# Reading a nanobody interface on riboflavin synthase

The target is riboflavin synthase, the enzyme that completes vitamin B2 synthesis, here from a PVC group bacterium.

Target sequence: MFTGIVEETGEIISFAEGAESWRLVIRAERVLSDLGIGDSLACNGCCLTVVEIQGNQLSFDLLDETVRLTSLAGLQPGDLINLERSLAANGRFGGHVVSGHVDATGEILVFEERGKNHYLKIRTPAEFRQYLIYKGSIAIDGMSLTVAEVHDDSLAVWLIPHTLEITNLRNRRAGEIVNLEFDLLAKYVERMLAAKEQ

The site spans a helical stretch around R68 to G74, strands carrying T105, E107, L109, R123 and I177, and nearby loops.

Starting nanobody, numbered sequentially: QVQLQESGGGLVQAGGSLRLSCAGSGRFSDDFAVAWFRQAPGKEREFVSSIRLANDDAVYRDSVKGRFTIARDNAANAVYLQMNSLKPEDTAVYYCAARKGNRRYAYWGQGTQVTVSS

Predicted complex (target, then binder):
């Protein structure tokens, strides 16, 4: 379980298809302090299990389906990747409930500076549109962000410069693919309302 | 293994229309997405529109929504961009690009010039 507060960006060292799985190797710093083999790490919002630690490098084995269904399919060496450790029992809850199970991918339609902040507009899949709530929460590449605009085919968020500095957003541009996880609370509320109408 | 070739660019008066076509040399399988990007002189390349071939789901940059339409031409193994109500700010080189699944756009055409005179 995660909060959508990115702790640092890692760097992709290698990402290659093996005989039975994909092997992802990243360089990290801050998350290494209490991370062990078998622990979960959110990587661009996708919950992955650490299978090897060597110096400052973390390795993960990924199923083909995980790679195919997420923006991880597009990773290349040198890319930045957002990292967050699992929420500690005594940890702060700064964002919202983020499971680390990616619901869908989105395509960046607009990403540009407007005044002192940045505007990010992302295409959203039609089947998830009912989970987008004005001023609600969404996880984009594992970042807990506030929905500023809801459209039939997209959402938009506003970003302060600090968010760009500490996340992979500092290297993003239009046309790139991001992971989306819609707010679990919105899904539960929808299901509860549907059940009461029956 | 897809090579892309754009066509249909040219000079048109403001308010006019053009249809761009992006023909693939190889088969577009259903897991592809095809997009149009454009680049005006001295500016960065920008997204214009894309279509996911699995379900023909299309999306548009705000400034072209309602004026441009992207669609698949199954008979020609092509994707077209119908551009209506053209404005001088639409002047650019238009590029067709394709990606497989959630990978980066790896297949790019050479571009076709669109010039809209006032």
């Amino acid at each position: 379980m995660f909060t959508g507060i990115v702790e640092e960006t890692g760097e992709i060292i290698s990402f290659a298809e093996g005989a039975e799985s994909w092997r992802l190797v990243i360089r990290a710093e801050r998350v290494l302090s209490d991370l062990g083999i078998g622990d979960s790490l959110a990587c661009n919002g996708c919950c992955l299990t650490v299978v090897e630690i060597q110096g400052n490098q973390l390795s993960f084995d990924l199923l083909d389906e995980t790679v195919r269904l997420t923006s991880l399919a597009g990773l290349q060496p040198g890319d930045l990747i957002n990292l967050e450790r699992s929420l500690a029992a005594n940890g702060r809850f700064g964002g919202h409930v983020v499971s680390g199970h990616v619901d869908a991918t989105g395509e960046i339609l607009v990403f540009e500076e407007r005044g002192k902040n940045h505007y990010l507009k992302i295409r959203t899949p039609a089947e998830f549109r009912q989970y987008l709530i004005y001023k609600g929460s969404i996880a984009i590449d594992g970042m807990s962000l506030t929905v500023a605009e809801v459209h039939d085919d997209s959402l938009a968020v506003w970003l302060i410069p600090h968010t760009l500095e500490i996340t992979n957003l500092r290297n993003r541009r239009a046309g790139e693919i991001v992971n989306l996880e819609f707010d679990l609370l919105a899904k539960y509320v929808e299901r509860m309302l549907a059940a009461k109408e029956q | 293994q897809v090579q892309l070739q754009e066509s249909g660019g040219g000079l048109v008066q403001a308010g006019g229309s053009l249809r761009l076509s992006c023909a693939g040399s190889g088969r577009f399988s259903d897991d592809f997405a095809v997009a149009w990007f454009r680049q005006a002189p001295g500016k960065e390349r920008e997204f214009v529109s894309s279509i996911r071939l699995a379900n023909d789901d299309a999306v548009y940059r705000d400034s072209v929504k309602g004026r441009f339409t992207i669609a698949r031409d199954n008979a020609a193994n092509a994707v077209y961009l119908q551009m209506n109500s053209l404005k001088p700010e639409d002047t650019a080189v238009y590029y067709c690009a394709a990606r497989k699944g959630n990978r980066r756009y790896a297949y790019w055409g050479q571009g076709t010039q669109v010039t809209v005179s006032s």

Every verdict on binding comes from a computed interface, so neither structures nor outcomes are measured. Mutations are always in the binder, and each mutant is compared with the reference, the best design so far.

## Mutant 1

Problem: Do S29G and A58W improve or worsen binding?

Solution: They improve predicted binding greatly, and both carry forward. Position 29 in CDR1 has no lasting target contact, and position 58 in CDR2 only grazes target R123, before and after. The contacts do not explain the gain.

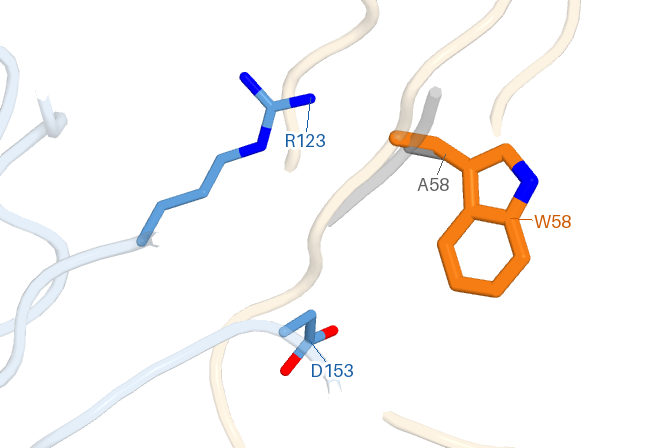
A58W near target R123 and D153, with the old side chain gray, the new one orange and target residues blue. The close-ups each come from a single predicted structure, whose polar contacts are dashed; the discussion ignores those that don't recur across predictions.

## Mutant 2

Problem: Weaker or stronger: the binder with R52D, D57E and Y105H?

Solution: Predicted far weaker, with no reliable pose. In the reference, D57 forms a salt bridge with target R123, while Y105 in CDR3 hydrogen-bonds to target E107 and rests against G175. Longer glutamate and shorter histidine may misplace these bonds, outweighing any relief from removing R52's positive charge beside R123.

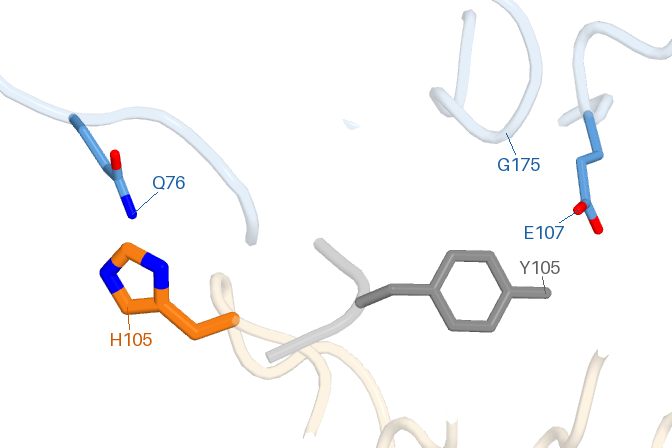
Y105H overlaid on the reference pose, with target Q76, E107 and G175.

## Mutant 3

Problem: Is the S50T, R99G, R104D mutant a stronger binder?

Solution: No, it is predicted far weaker and finds no convincing placement. S50 in CDR2 makes only glancing contact, but CDR3's R99 and R104 pair with target E107 and D79, respectively. Glycine removes one salt bridge and aspartate sets acid against acid at the other, plausibly costing both anchors.

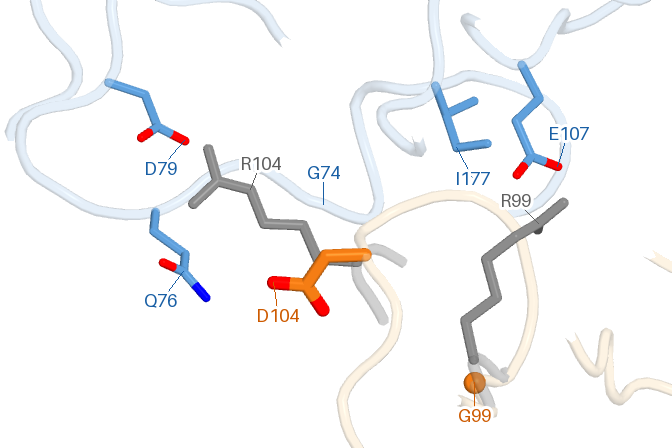
R104D and R99G overlaid on the reference pose, with target D79, E107 and I177.

## Mutant 4

Problem: Should we expect R52D with R99V to boost binding?

Solution: No, expect a steep decline, with no dependable pose. Aspartate at 52 might complement target R123, but valine cannot reproduce R99's salt bridge to target E107. That loss is a likely cause, though neither mutation is tested alone.

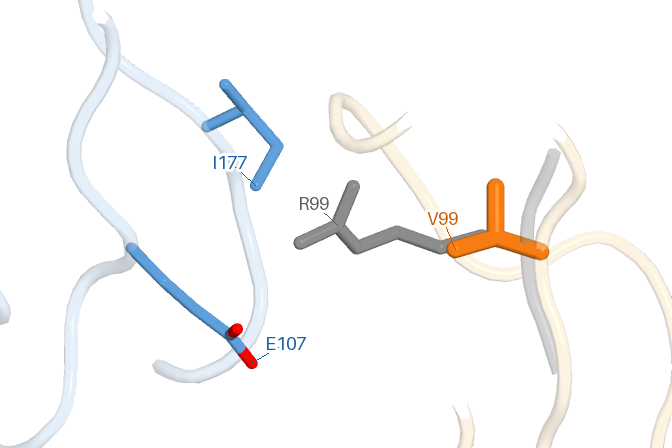
R99V overlaid on the reference pose, with target E107 and I177.

## Mutant 5

Problem: True or false: the S50Y, D57E, R104H mutant binds about as well as the reference?

Solution: False; it is predicted far worse, and its placement is uncertain. Tyrosine adds bulk near target E107 and R123, and glutamate lengthens R123's partner. Histidine, short and mostly neutral, probably cannot replace R104's bonds to target Q76 and D79.

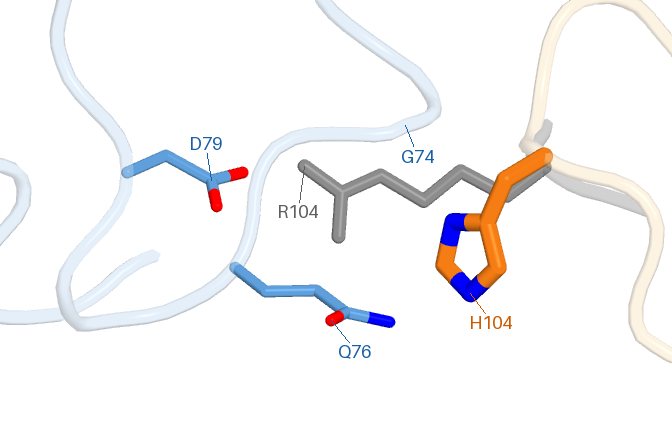
R104H overlaid on the reference pose, with target G74, Q76 and D79.

## Mutant 6

Problem: Should the combination R52I, A54V and W58A be avoided?

Solution: No, it boosts predicted binding and becomes the reference. Isoleucine lies against target R123 where arginine brought a like charge, so reduced repulsion may help. Binder S50 gains a hydrogen bond to R123, and R104 gains one to target G74's backbone. V54 stays clear of the target, and the restored A58 still grazes R123.

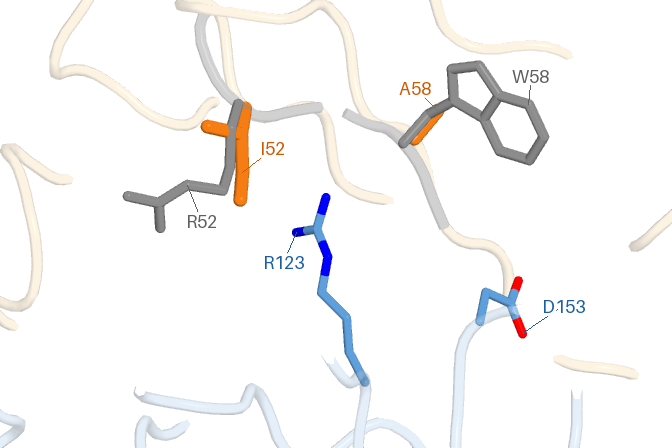
R52I and W58A with target R123 and D153.

## Mutant 7

Problem: Do F28L and N55D improve or worsen binding?

Solution: They improve it in the prediction, and both are kept. Neither position, in CDR1 and CDR2 respectively, holds a persistent target contact before or after. Binder V59 gains packing against target D153, but any link to these mutations is unclear.

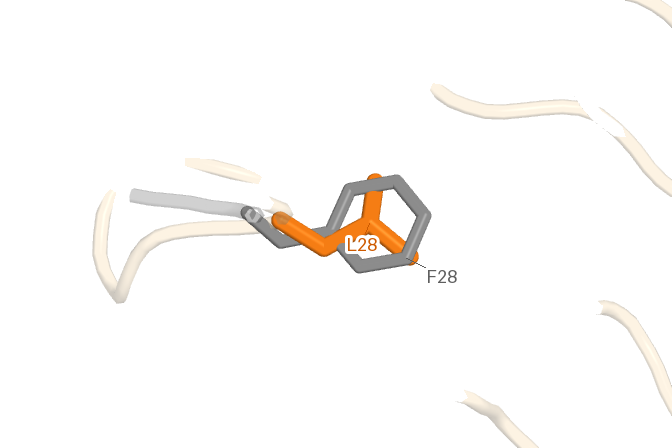
F28L, with no target residue near enough to draw.

## Mutant 8

Problem: Weaker or stronger: the binder with S50H, D57W and N102H?

Solution: Much weaker by prediction, with no trustworthy pose. In the reference, S50 hydrogen-bonds to target E107 and R123, D57 pairs with R123, and CDR3's N102 hydrogen-bonds to target T105 and R68's backbone. Rings may crowd sites that suit these compact polar groups.

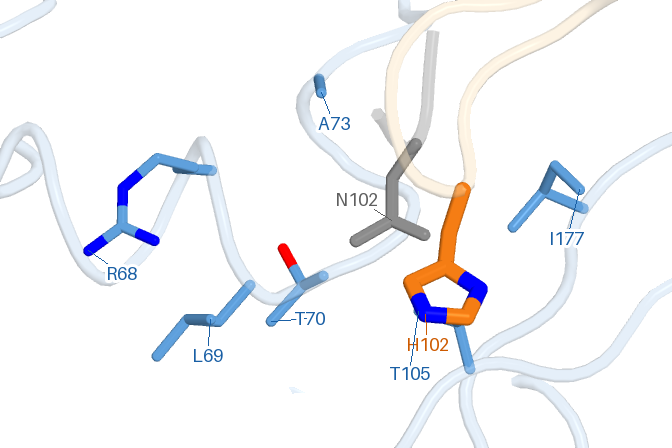
N102H overlaid on the reference pose, with target R68, T70, T105 and I177.

## Mutant 9

Problem: Is the D57E, R99S mutant a stronger binder?

Solution: No, it is computed to be far weaker, without a settled pose. Glutamate preserves the charge facing target R123, although its reach differs. Serine probably can match neither R99's salt bridge to target E107 nor its packing against I177.

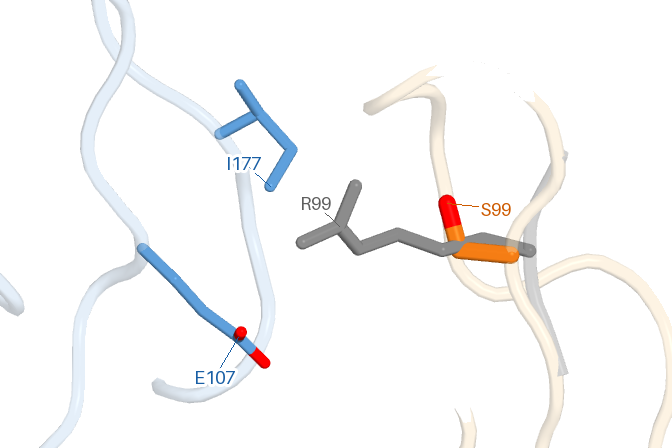
R99S overlaid on the reference pose, with target E107 and I177.

## Mutant 10

Problem: Should we expect S50Y with R103L to boost binding?

Solution: No, expect a large drop and no reliable placement. R103 in CDR3 simply rests against target A73, a job leucine might manage. Tyrosine is the likelier culprit, since its hydroxyl sits much farther out than the serine hydroxyl linking target E107 and R123.

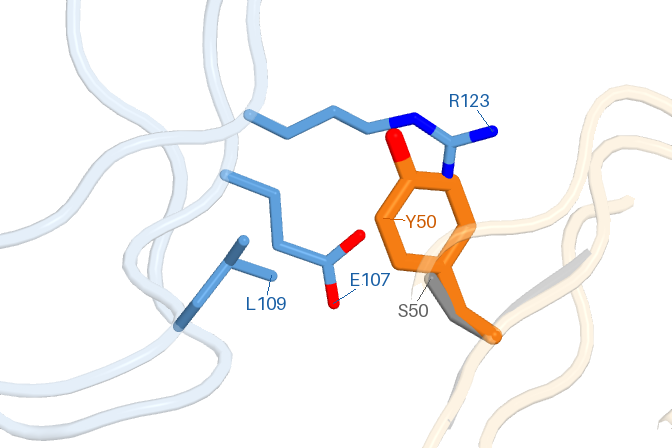
S50Y overlaid on the reference pose, with target E107, L109 and R123.

## Mutant 11

Problem: True or false: the S50D, R104H mutant and the reference bind about equally?

Solution: False; the mutant is predicted far worse, with its pose unresolved. Aspartate could attract target R123 but would also face acidic E107. Histidine probably gives up R104's reach across target G74, Q76 and D79.

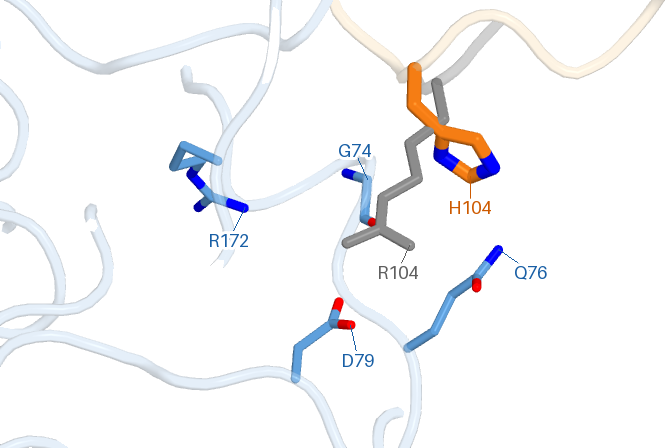
R104H overlaid on the reference pose, with target G74, Q76, D79 and R172.

## Mutant 12

Problem: Should A58G with N102S be avoided?

Solution: Yes, predicted binding drops sharply. Serine keeps the hydrogen bond to target T105 but loses the one to R68's backbone, along with packing against T70, T105 and I177. This suggests that asparagine's full amide matters, although glycine, which only skims target R123 and D153, could also loosen CDR2.

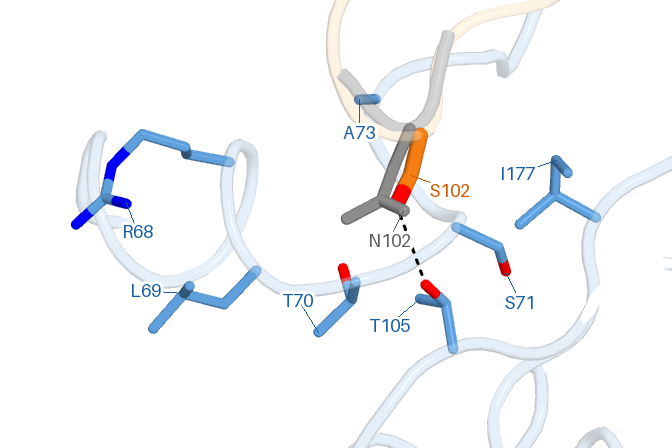
N102S with target R68, T70, T105 and I177.

## Mutant 13

Problem: Do D57S, R99I and R104Y improve or worsen binding?

Solution: They greatly worsen predicted binding, leaving no credible pose. The reference residues form salt bridges with target R123, E107 and D79, respectively. All the replacements are uncharged, so the combined loss of charge pairing is a plausible cause.

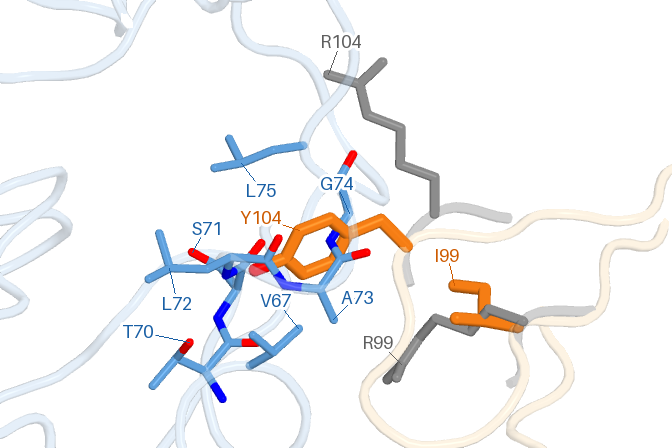
R104Y and R99I overlaid on the reference pose, with target T70, A73 and G74.

## Mutant 14

Problem: Weaker or stronger: the binder with V59Q and Y105K?

Solution: Far weaker in the model, which cannot place it with confidence. V59 in CDR2 nestles against target L109, R123 and D153, where polar glutamine may fit poorly. Lysine could pair with target E107, but lacks the ring that Y105 lays against E107 and G175.

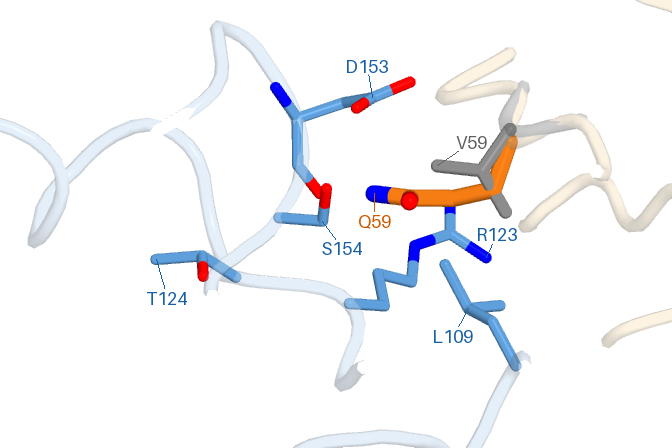
V59Q overlaid on the reference pose, with target L109, R123 and D153.

## Mutant 15

Problem: Is the I52F, D57Y mutant a stronger binder?

Solution: No, it is predicted much weaker. Both rings contact target R123, and Y57 adds a hydrogen bond to target D153, but D57's salt bridge and backbone hydrogen bond to R123 disappear. Binder S50 also loses its bond to target E107, while V59 and K65 lose their hold on D153. The added bulk seems to disturb the surrounding network.

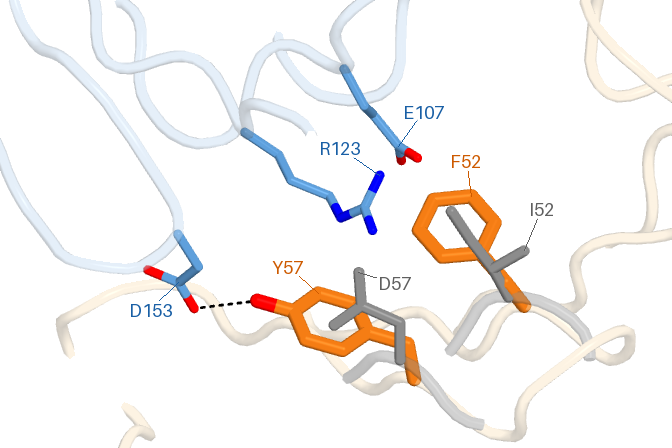
D57Y and I52F with target E107, R123 and D153.

## Mutant 16

Problem: Should we expect D57N with R103S to boost binding?

Solution: No, expect about the same binding, so the reference stays. Asparagine keeps the backbone hydrogen bond to target R123 and replaces the salt bridge with another hydrogen bond. Serine only brushes target A73, G74 and I177, and binder N102 loses its packing against I177. Apparently neither D57's charge nor R103's long side chain is essential, though the changes could offset each other.

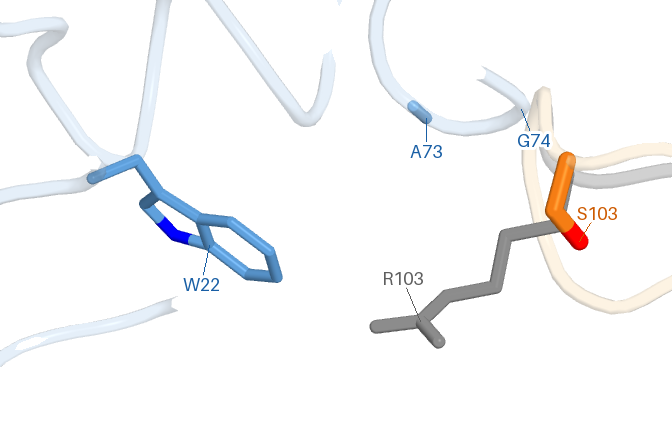
R103S with target W22, A73 and G74.

## What this target wants

The best design is mutant 7, carrying F28L, S29G, R52I, A54V and N55D. It has a confidently modelled interface and is predicted to bind far better than the start.

Final sequence: QVQLQESGGGLVQAGGSLRLSCAGSGRLGDDFAVAWFRQAPGKEREFVSSIILVDDDAVYRDSVKGRFTIARDNAANAVYLQMNSLKPEDTAVYYCAARKGNRRYAYWGQGTQVTVSS

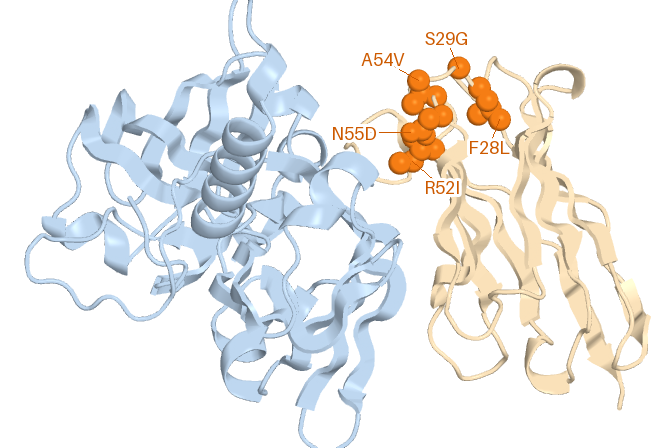
The final complex, with the target pale blue, the binder pale orange and side chains that differ from the start as orange spheres.

Mutations always come in groups here, so individual preferences are inferences. In CDR3, the predictions favor arginines at 99 and 104 for target E107 and D79, asparagine at 102 for T105 and R68's backbone, and tyrosine at 105 against E107 and G175. Position 103 appears more forgiving.

Around target R123, they favor compact side chains: serine at 50, aliphatic isoleucine at 52, aspartate or asparagine at 57, and valine at 59. The unchanged framework adds F37 and F47 against target G175 and L109, and salt bridges from D62 and K65 to target K121 and D153.

The predictions argue against rings at 50, 52 or 57, against replacing R99 or R104, and against shortening N102. They favor preserving this polar network while varying its edges, where most of the retained mutations lie.